Student: The target is a Klebsiella lysozyme, with the sequence MTITTLSLAGLRFIQQTQGLALLPYQDQFGQWRVGYGHAIDEYEKVTPITAELAMMLLTVDLLQCQQILQRRLVVELTQPQCDALLALVFSLDGSAQPELEAILRSLNSHNITQALAIWRKIDRDNAFRLQECEWFSQTS

The starting binder is a 76-residue minibinder: DIEEGMKKYLKALFKKMKGNNLDVDEFFKFLIRSMEEKMSEEKLEKIKELLEAIDETKSEEEFNELVAEFLKALNN

A model of the two together, with the target as the first chain:
């Protein structure tokens, strides 16, 4: 299984796109979050956290995203492609699941052009989608 | 209490790792790479020992004690 590794570069990309919050906050959809976009229940009153804890929270969340991709992908991808998909799954946080399914189906059929077309048009947090697609398309 | 809040996050985190069968060794290896220049070898070894003990323990009481130790080691 070739998509089993989160890379350090991919981690830094996701950190940069998510931003760091040491205090809990609500996003534009009312979801409570802390750290690098880690979802929390509003019953969990934690203020503040350290940058180290934020990193650990993100790492576990991304390893869960990795498990999701491992179950769904049957093709080999480059490291930038893997990292971009991890960023997508993480940032979607359960939204746009029909689109995610279509993207993964397209990749499994070796149709990268179709996968990216679907990806770029996801309306929720579209700026993230464009950055992810740029990362996915890297040759290195 | 801030410390108690961070312990709650860590407990939830480790329970998530165990409940989803996340690979603790993969987690540690990645954590080392992401934070290596910010931690001494002694600190990294202590964190690794605690992660392994947390993964292996089946006692709720021991789990809570190990999480408290983990937080202290992480913040040191």
């Amino acid at each position: 299984m070739t998509i089993t590794t989160l890379s350090l570069a991919g981690l830094r990309f996701i950190q940069q796109t998510q931003g760091l919050a040491l205090l809990p906050y609500q996003d534009q959809f009312g979801q409570w979050r802390v750290g690098y976009g880690h979802a929390i229940d509003e019953y969990e009153k934690v203020t503040p956290i350290t940058a180290e804890l934020a990193m650990m929270l993100l790492t576990v969340d991304l390893l869960q995203c990795q498990q999701i991709l491992q179950r769904r992908l049957v093709v080999e991808l480059t490291q930038p492609q893997c990292d971009a998909l991890l960023a997508l799954v993480f940032s979607l946080d359960g939204s746009a699941q029909p689109e995610l399914e279509a993207i993964l189906r397209s990749l499994n059929s070796h149709n990268i052009t179709q996968a990216l077309a679907i990806w770029r048009k996801i309306d929720r947090d579209n700026a993230f989608r464009l950055q992810e697609c740029e990362w996915f398309s890297q040759t290195s | 209490d801030i410390e108690e809040g961070m312990k709650k996050y860590l407990k939830a985190l480790f329970k998530k790792m165990k409940g989803n069968n996340l690979d603790v060794d993969e987690f540690f290896k990645f954590l080392i790479r992401s934070m290596e220049e910010k931690m001494s070898e002694e600190k990294l070894e202590k964190i690794k020992e605690l992660l392994e003990a947390i993964d292996e323990t089946k006692s709720e009481e021991e789990f809570n004690e190990l999480v408290a130790e983990f937080l202290k080691a992480l913040n040191n």

Where do they meet?

Tutor: All structures and binding effects here are computed, not measured. Binder helices 1 and 2, their connecting loop and part of helix 4 meet the target helix running through L53, M56, V60 and L63. Target L6 and L8 flank it on one side, and I40 and I49 on the other. Each design is compared with the parent, the best binder so far, and its mutations carry forward only if it becomes the new parent.

Student: Characterise the effect of L to V at position 10 with F to D at position 70.

Tutor: Predicted binding suffers. L10 in helix 1 packs against target L53 and M56, and F70 in helix 4 against M56. Neither replacement keeps a steady contact, and binder L74 loses its contacts too. Stripping hydrophobic cover from M56 probably costs, though either mutation could be responsible.

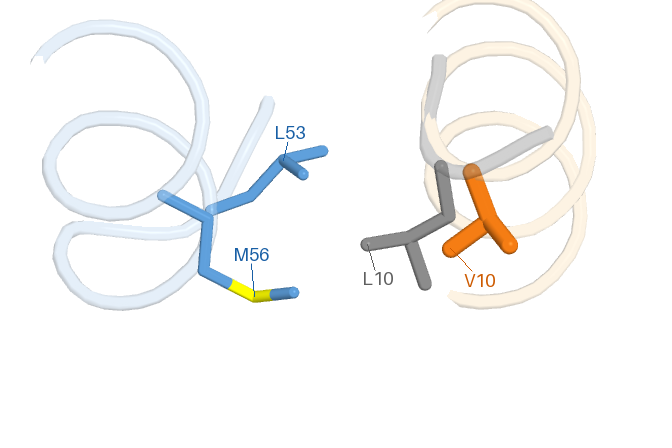
L to V at position 10 near target L53 and M56, with the old side chain gray, the new one orange and target residues blue. The close-ups each come from a single predicted structure, whose polar contacts are dashed; the text follows the consensus of the predictions, so the two can differ.

Student: Is R to K at position 33 stronger or weaker than the parent?

Tutor: Neither, it is predicted to be about on par. R33 in helix 2 only grazes target L6, S7 and L8. Lysine keeps the charge, hydrogen-bonds to the L6 backbone and rests on L8, without evident benefit.

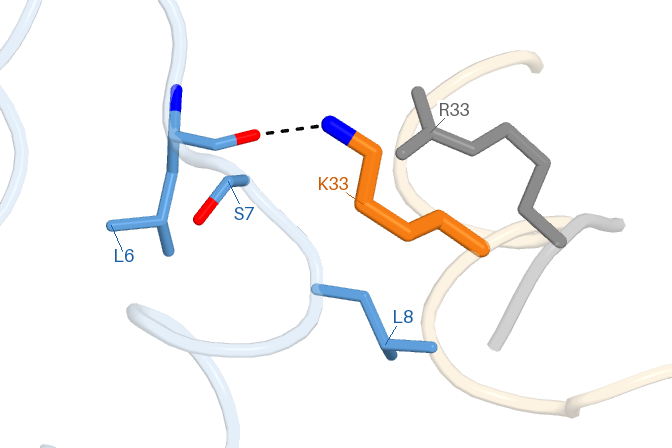
R to K at position 33, beside target L6, S7 and L8.

Student: Is E to R at position 26 with L to N at position 74 likely to hurt?

Tutor: Yes, it is predicted to hurt badly. In the parent, E26 in helix 2 touches target L63 and hydrogen-bonds to Q66, while L74 in helix 4 lies against E52 and M56. The mutant has no reliable pose, so its contacts cannot separate the charge reversal from the lost hydrophobic side chain.

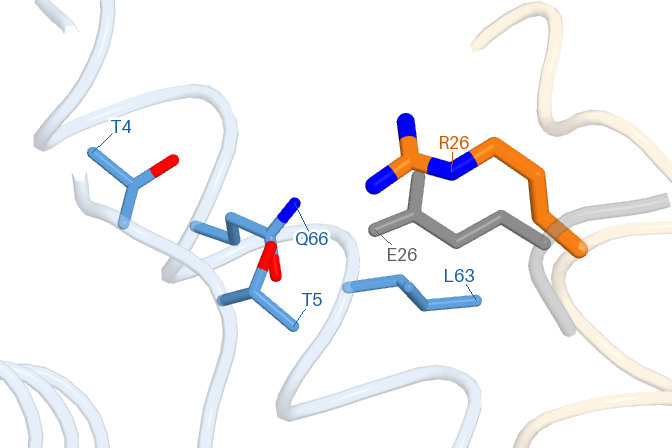
E to R at position 26, near target L63 and Q66.

Student: Say we put in L to Y at position 13. Gain, loss or no real change?

Tutor: A large predicted loss. L13 in helix 1 nestles among target M56, L57 and V60. With tyrosine the binder cannot be placed confidently, perhaps because the ring and hydroxyl do not fit that nonpolar space.

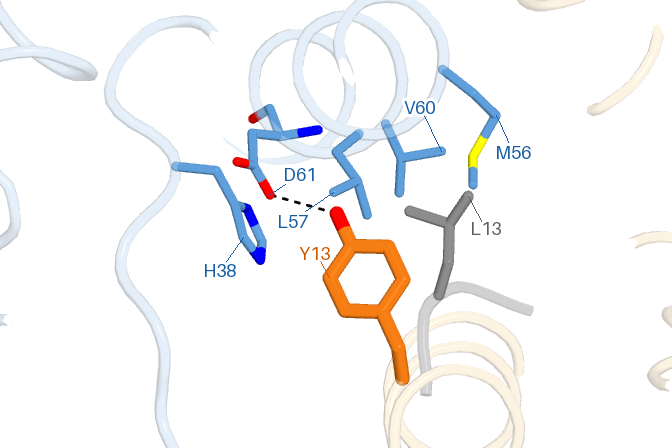
L to Y at position 13, with target M56, L57 and V60.

Student: What is the effect of L to V at position 31?

Tutor: Predicted binding improves, and this becomes the parent. Both residues pack against target M56 from helix 2. The smaller valine may fit more comfortably, but the contacts do not explain the gain.

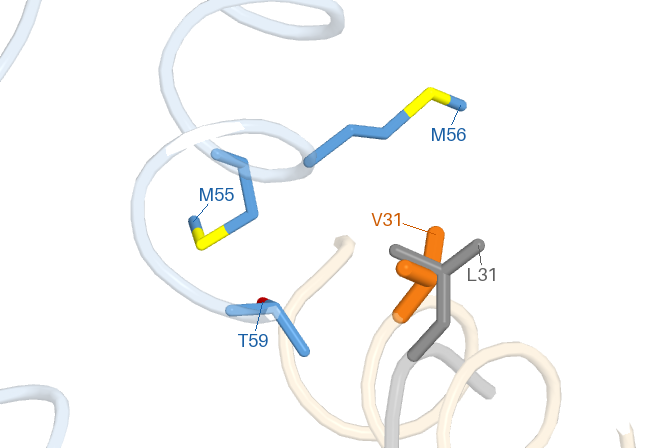
L to V at position 31, beside target M55, M56 and T59.

Student: Is S to M at position 34 stronger or weaker?

Tutor: About level, by prediction. Serine in helix 2 already touches target M55, and the longer methionine finds no further partner.

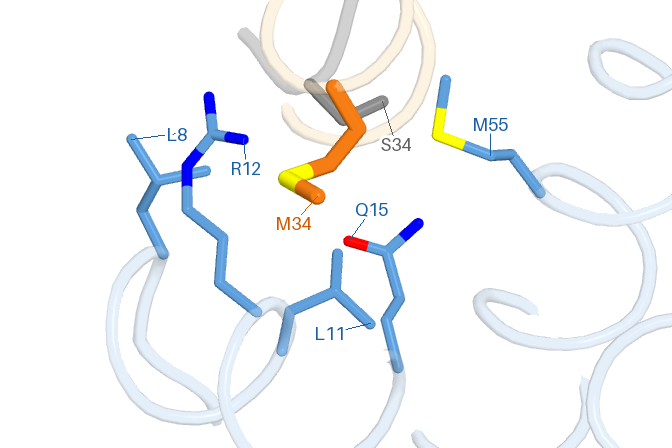
S to M at position 34, near target R12 and M55.

Student: Would F to E at position 70 hurt?

Tutor: Yes, severely, the prediction says. The ring that covers target M56 is gone, and no trustworthy pose remains. This time the mutation stands alone, suggesting that a carboxylate is a poor substitute beside the nonpolar methionine.

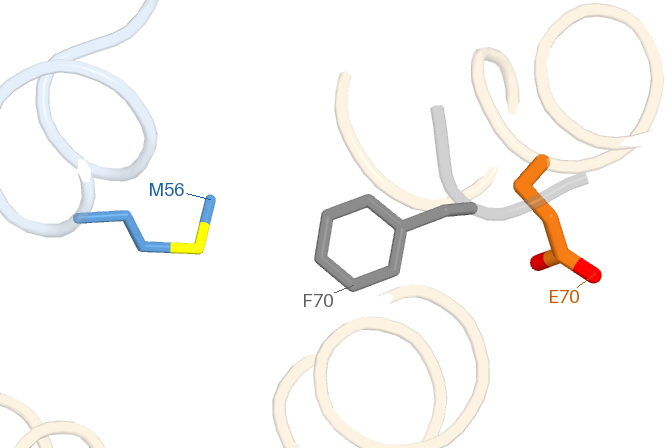
F to E at position 70, with target M56.

Student: Suppose we make Y to V at position 9. Gain or loss?

Tutor: A predicted loss. From helix 1, tyrosine reaches target V34, I49 and L53. Valine touches only L53 and L57, and is probably too short to reach across to the target's loops.

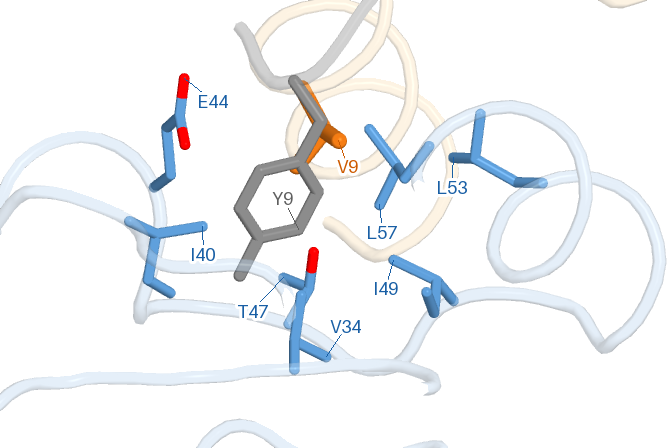
Y to V at position 9, among target V34, I49, L53 and L57.

Student: Characterise R to M at position 33.

Tutor: Modelled binding improves, making this the new parent. Where arginine merely brushes target L8, methionine packs against S7, L8 and L11, although a few contacts elsewhere lapse. Since lysine brings no gain, this leucine-rich patch seems to prefer an uncharged, hydrophobic chain.

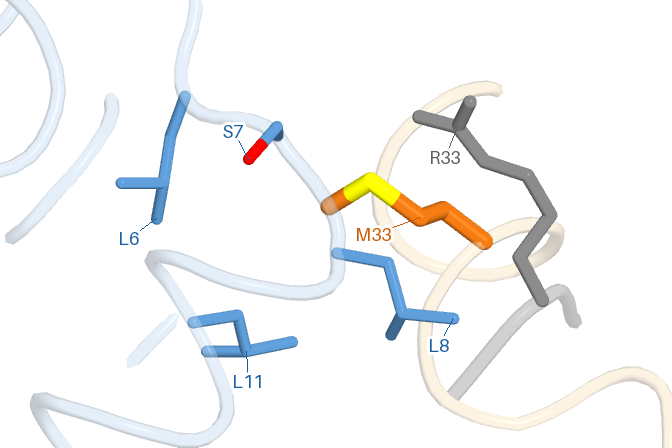
R to M at position 33, with target S7, L8 and L11.

Student: Is E to Q at position 37 with F to W at position 70 stronger or weaker?

Tutor: Much weaker, as predicted. Position 37 in helix 2 has no steady target contact either way. Tryptophan still meets target M56, but binder F30 loses target L11 and L62, and binder M33 loses S7. The larger ring may disturb the packing, though its effect is not isolated.

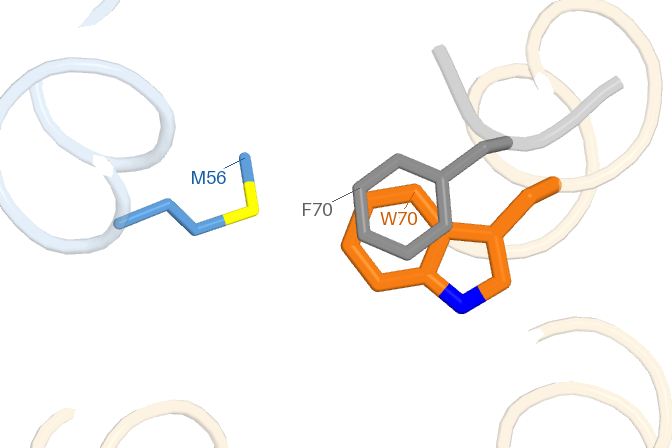
F to W at position 70, against target M56.

Student: Is Y to V at position 9 with L to V at position 13 likely to hurt?

Tutor: Yes, weaker binding is expected. In this parent, Y9 lies against target I40, E44, T47, I49 and L53, and hydrogen-bonds to the backbone of E44 and T47. V9 has no hydroxyl and reaches just V46 and L57. V13 keeps target L57 and V60 but loses M56. The position 9 mutation is unfavourable alone, so the share of position 13 is unclear.

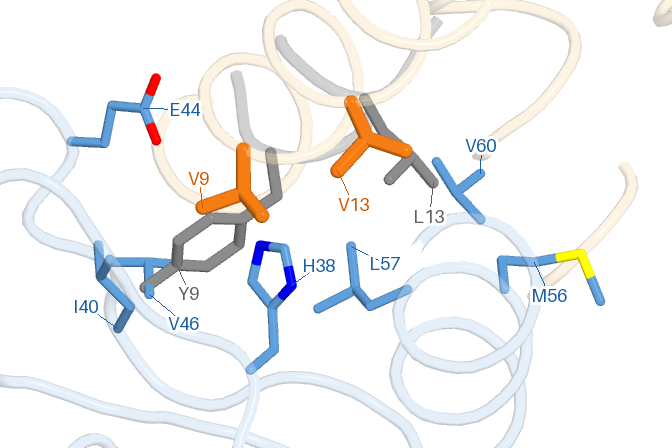
Y to V at position 9 and L to V at position 13, with target I40, E44, M56 and V60.

Student: Say we introduce N to P at position 20. Gain or loss?

Tutor: A large computed loss. N20, at the end of helix 1, only skims target Q64 and Q67. Proline has no steady contact, the pose shifts, and binder K16 loses its salt bridge to target D61. Proline lacks a backbone NH and restricts the chain, so it probably distorts the helix end.

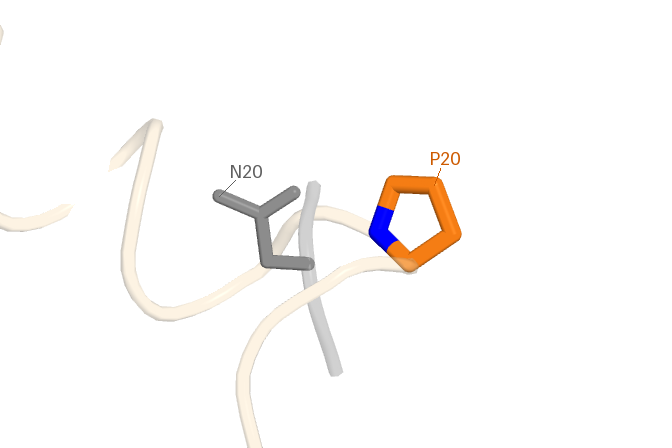
N to P at position 20, with the old binder laid onto the new pose.

Student: What does L to Y at position 22 do?

Tutor: Predicted binding is essentially unaltered. This loop leucine touches target L63, Q64 and Q67. Tyrosine keeps those and adds V60, while binder K16 stops packing against target Q64. There seems to be room for a ring, but no reward.

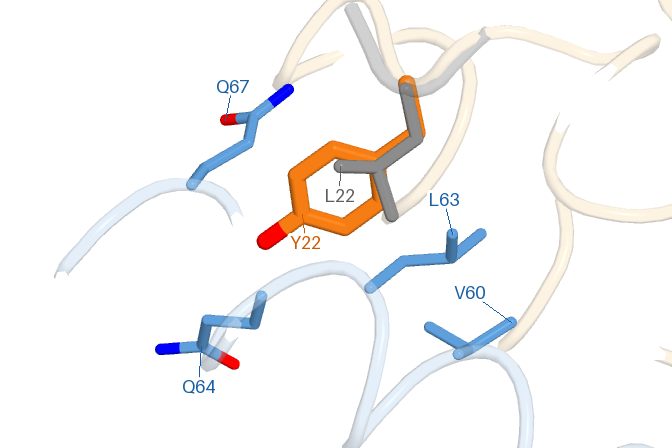
L to Y at position 22, with target V60, L63, Q64 and Q67.

Student: Is F to Y at position 30 with M to W at position 35 stronger or weaker?

Tutor: Neither, in the model. Both sit in helix 2. Y30 gives up target L11 but adds hydrogen bonds to Q66 and the L6 backbone. M35 packs against target E52, M55 and M56, whereas W35 hardly reaches the target, and the binder's salt bridge to target D61 goes. Gains and losses may cancel.

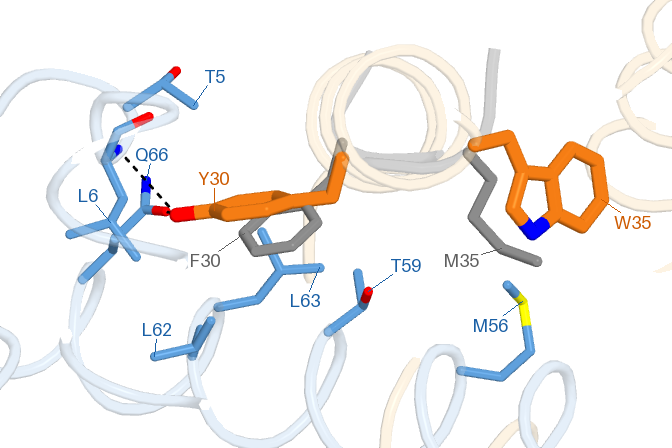
F to Y at position 30 and M to W at position 35, with target L6, M56 and Q66.

Student: Would L to I at position 13 hurt?

Tutor: Yes, it likely weakens predicted binding. Isoleucine meets the same target residues, M56, L57 and V60, but binder V31 loses target M56 and binder F30 loses L11, while other contacts form. With tyrosine and valine also in weaker designs, leucine's particular shape appears to matter.

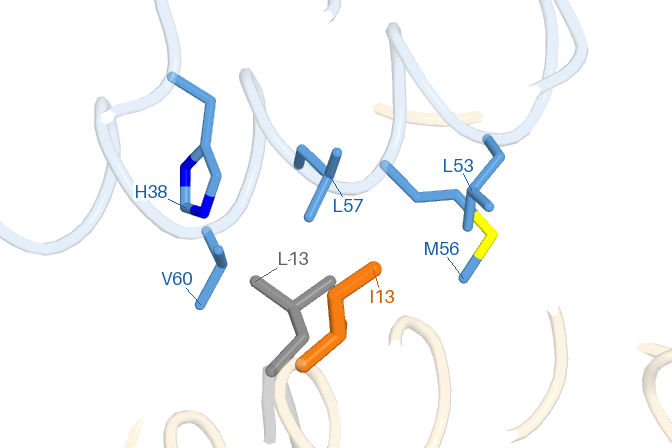
L to I at position 13, with target M56, L57 and V60.

Student: Suppose we combine E to K at position 26 with V to T at position 31. Gain or loss?

Tutor: No real change is predicted. K26 packs against target L63, which glutamate only grazes. Threonine, close to valine in shape, keeps target M56 and adds M55 and T59. A positive charge at 26 seems tolerable, which casts suspicion on position 74 in the earlier design with arginine.

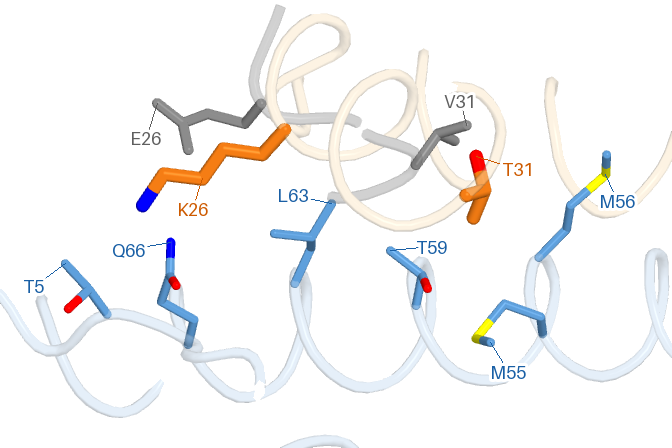
V to T at position 31 and E to K at position 26, with target M56, T59 and L63.

Student: Characterise E to D at position 26.

Tutor: Computed binding stays about the same. Both acids make only glancing contact with target L63, so shortening the side chain presumably gives up little.

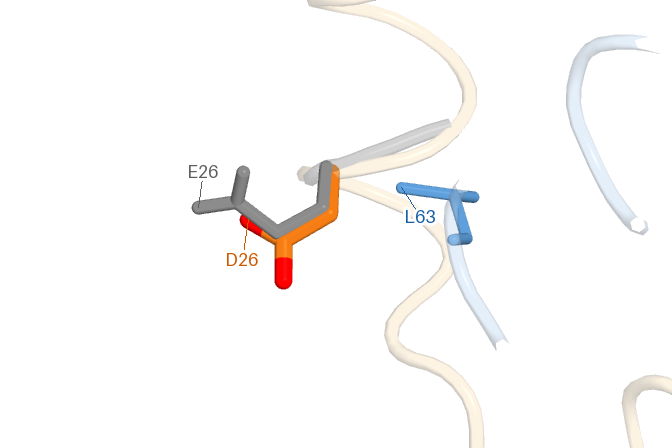
E to D at position 26, beside target L63.

Student: Is M to Q at position 6 with L to I at position 22 stronger or weaker?

Tutor: It is predicted to be stronger, and becomes the parent. In helix 1, Q6 keeps methionine's contacts with target I49 and L53, drops T50, and hydrogen-bonds to the P48 backbone. I22 keeps target L63 but lets go of Q64 and Q67. An amide pairing with exposed loop backbone is a plausible benefit, but neither mutation can be credited alone.

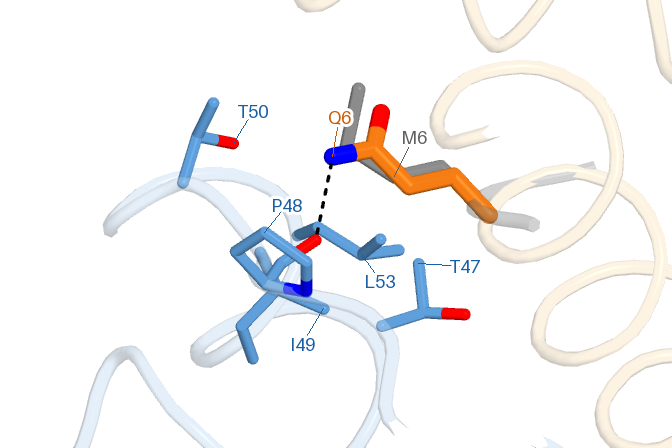
M to Q at position 6, with target P48, I49 and L53.

Student: Is F to L at position 30 likely to hurt?

Tutor: No, the predicted interaction stays much the same. Phenylalanine touches target L6, L11, T59 and L62, and leucine touches T59 and L63. New contacts from binder K16 to target Q64 and binder S34 to target M55 may compensate.

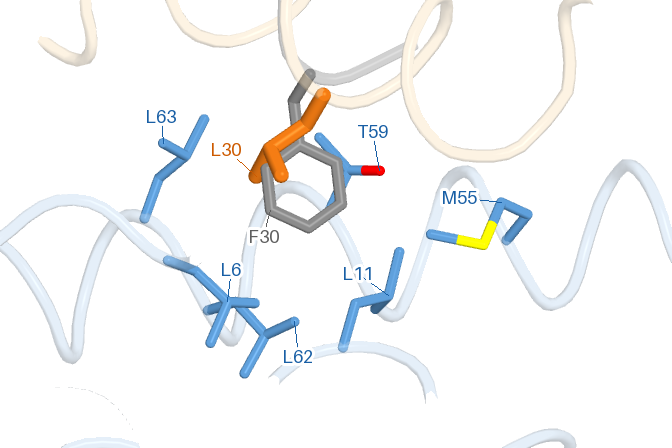
F to L at position 30, with target L6, L11, T59 and L63.

Student: Which design is best overall?

Tutor: The one carrying Q6, I22, V31 and M33, which has a confidently modelled interface and is predicted to bind far better than the start: DIEEGQKKYLKALFKKMKGNNIDVDEFFKFVIMSMEEKMSEEKLEKIKELLEAIDETKSEEEFNELVAEFLKALNN

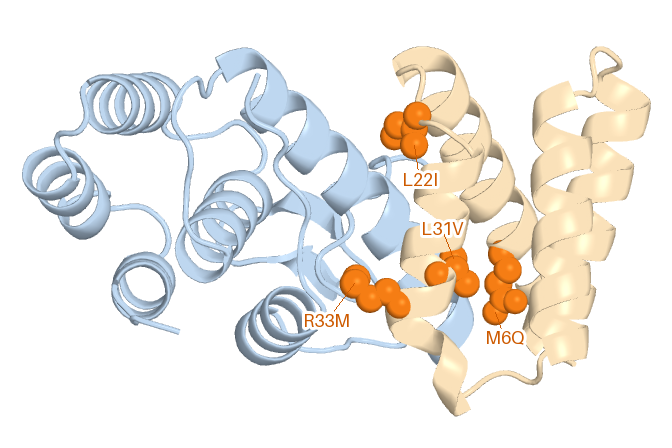
The final complex, with the target pale blue, the binder pale orange and side chains that differ from the start as orange spheres.

Student: So what does this target want from a binder?

Tutor: The predictions favour hydrophobic cover for target L53, M56 and V60. On the binder, that means leucine at 13, phenylalanine at 70 and compact valine at 31, with L10, F27 and L74 retained, though these are never varied alone. At the flanks, they favour tyrosine at 9 reaching the target loop around T47, methionine at 33 against target L8, and Q6 together with I22. Binder K16 keeps its salt bridge to target D61, while positions 22, 26, 30 and 34 look more forgiving.

The predictions argue against an acid at 70 and possibly tryptophan there, a ring or β-branched residue at 13, shortening 9 to valine, and proline at 20.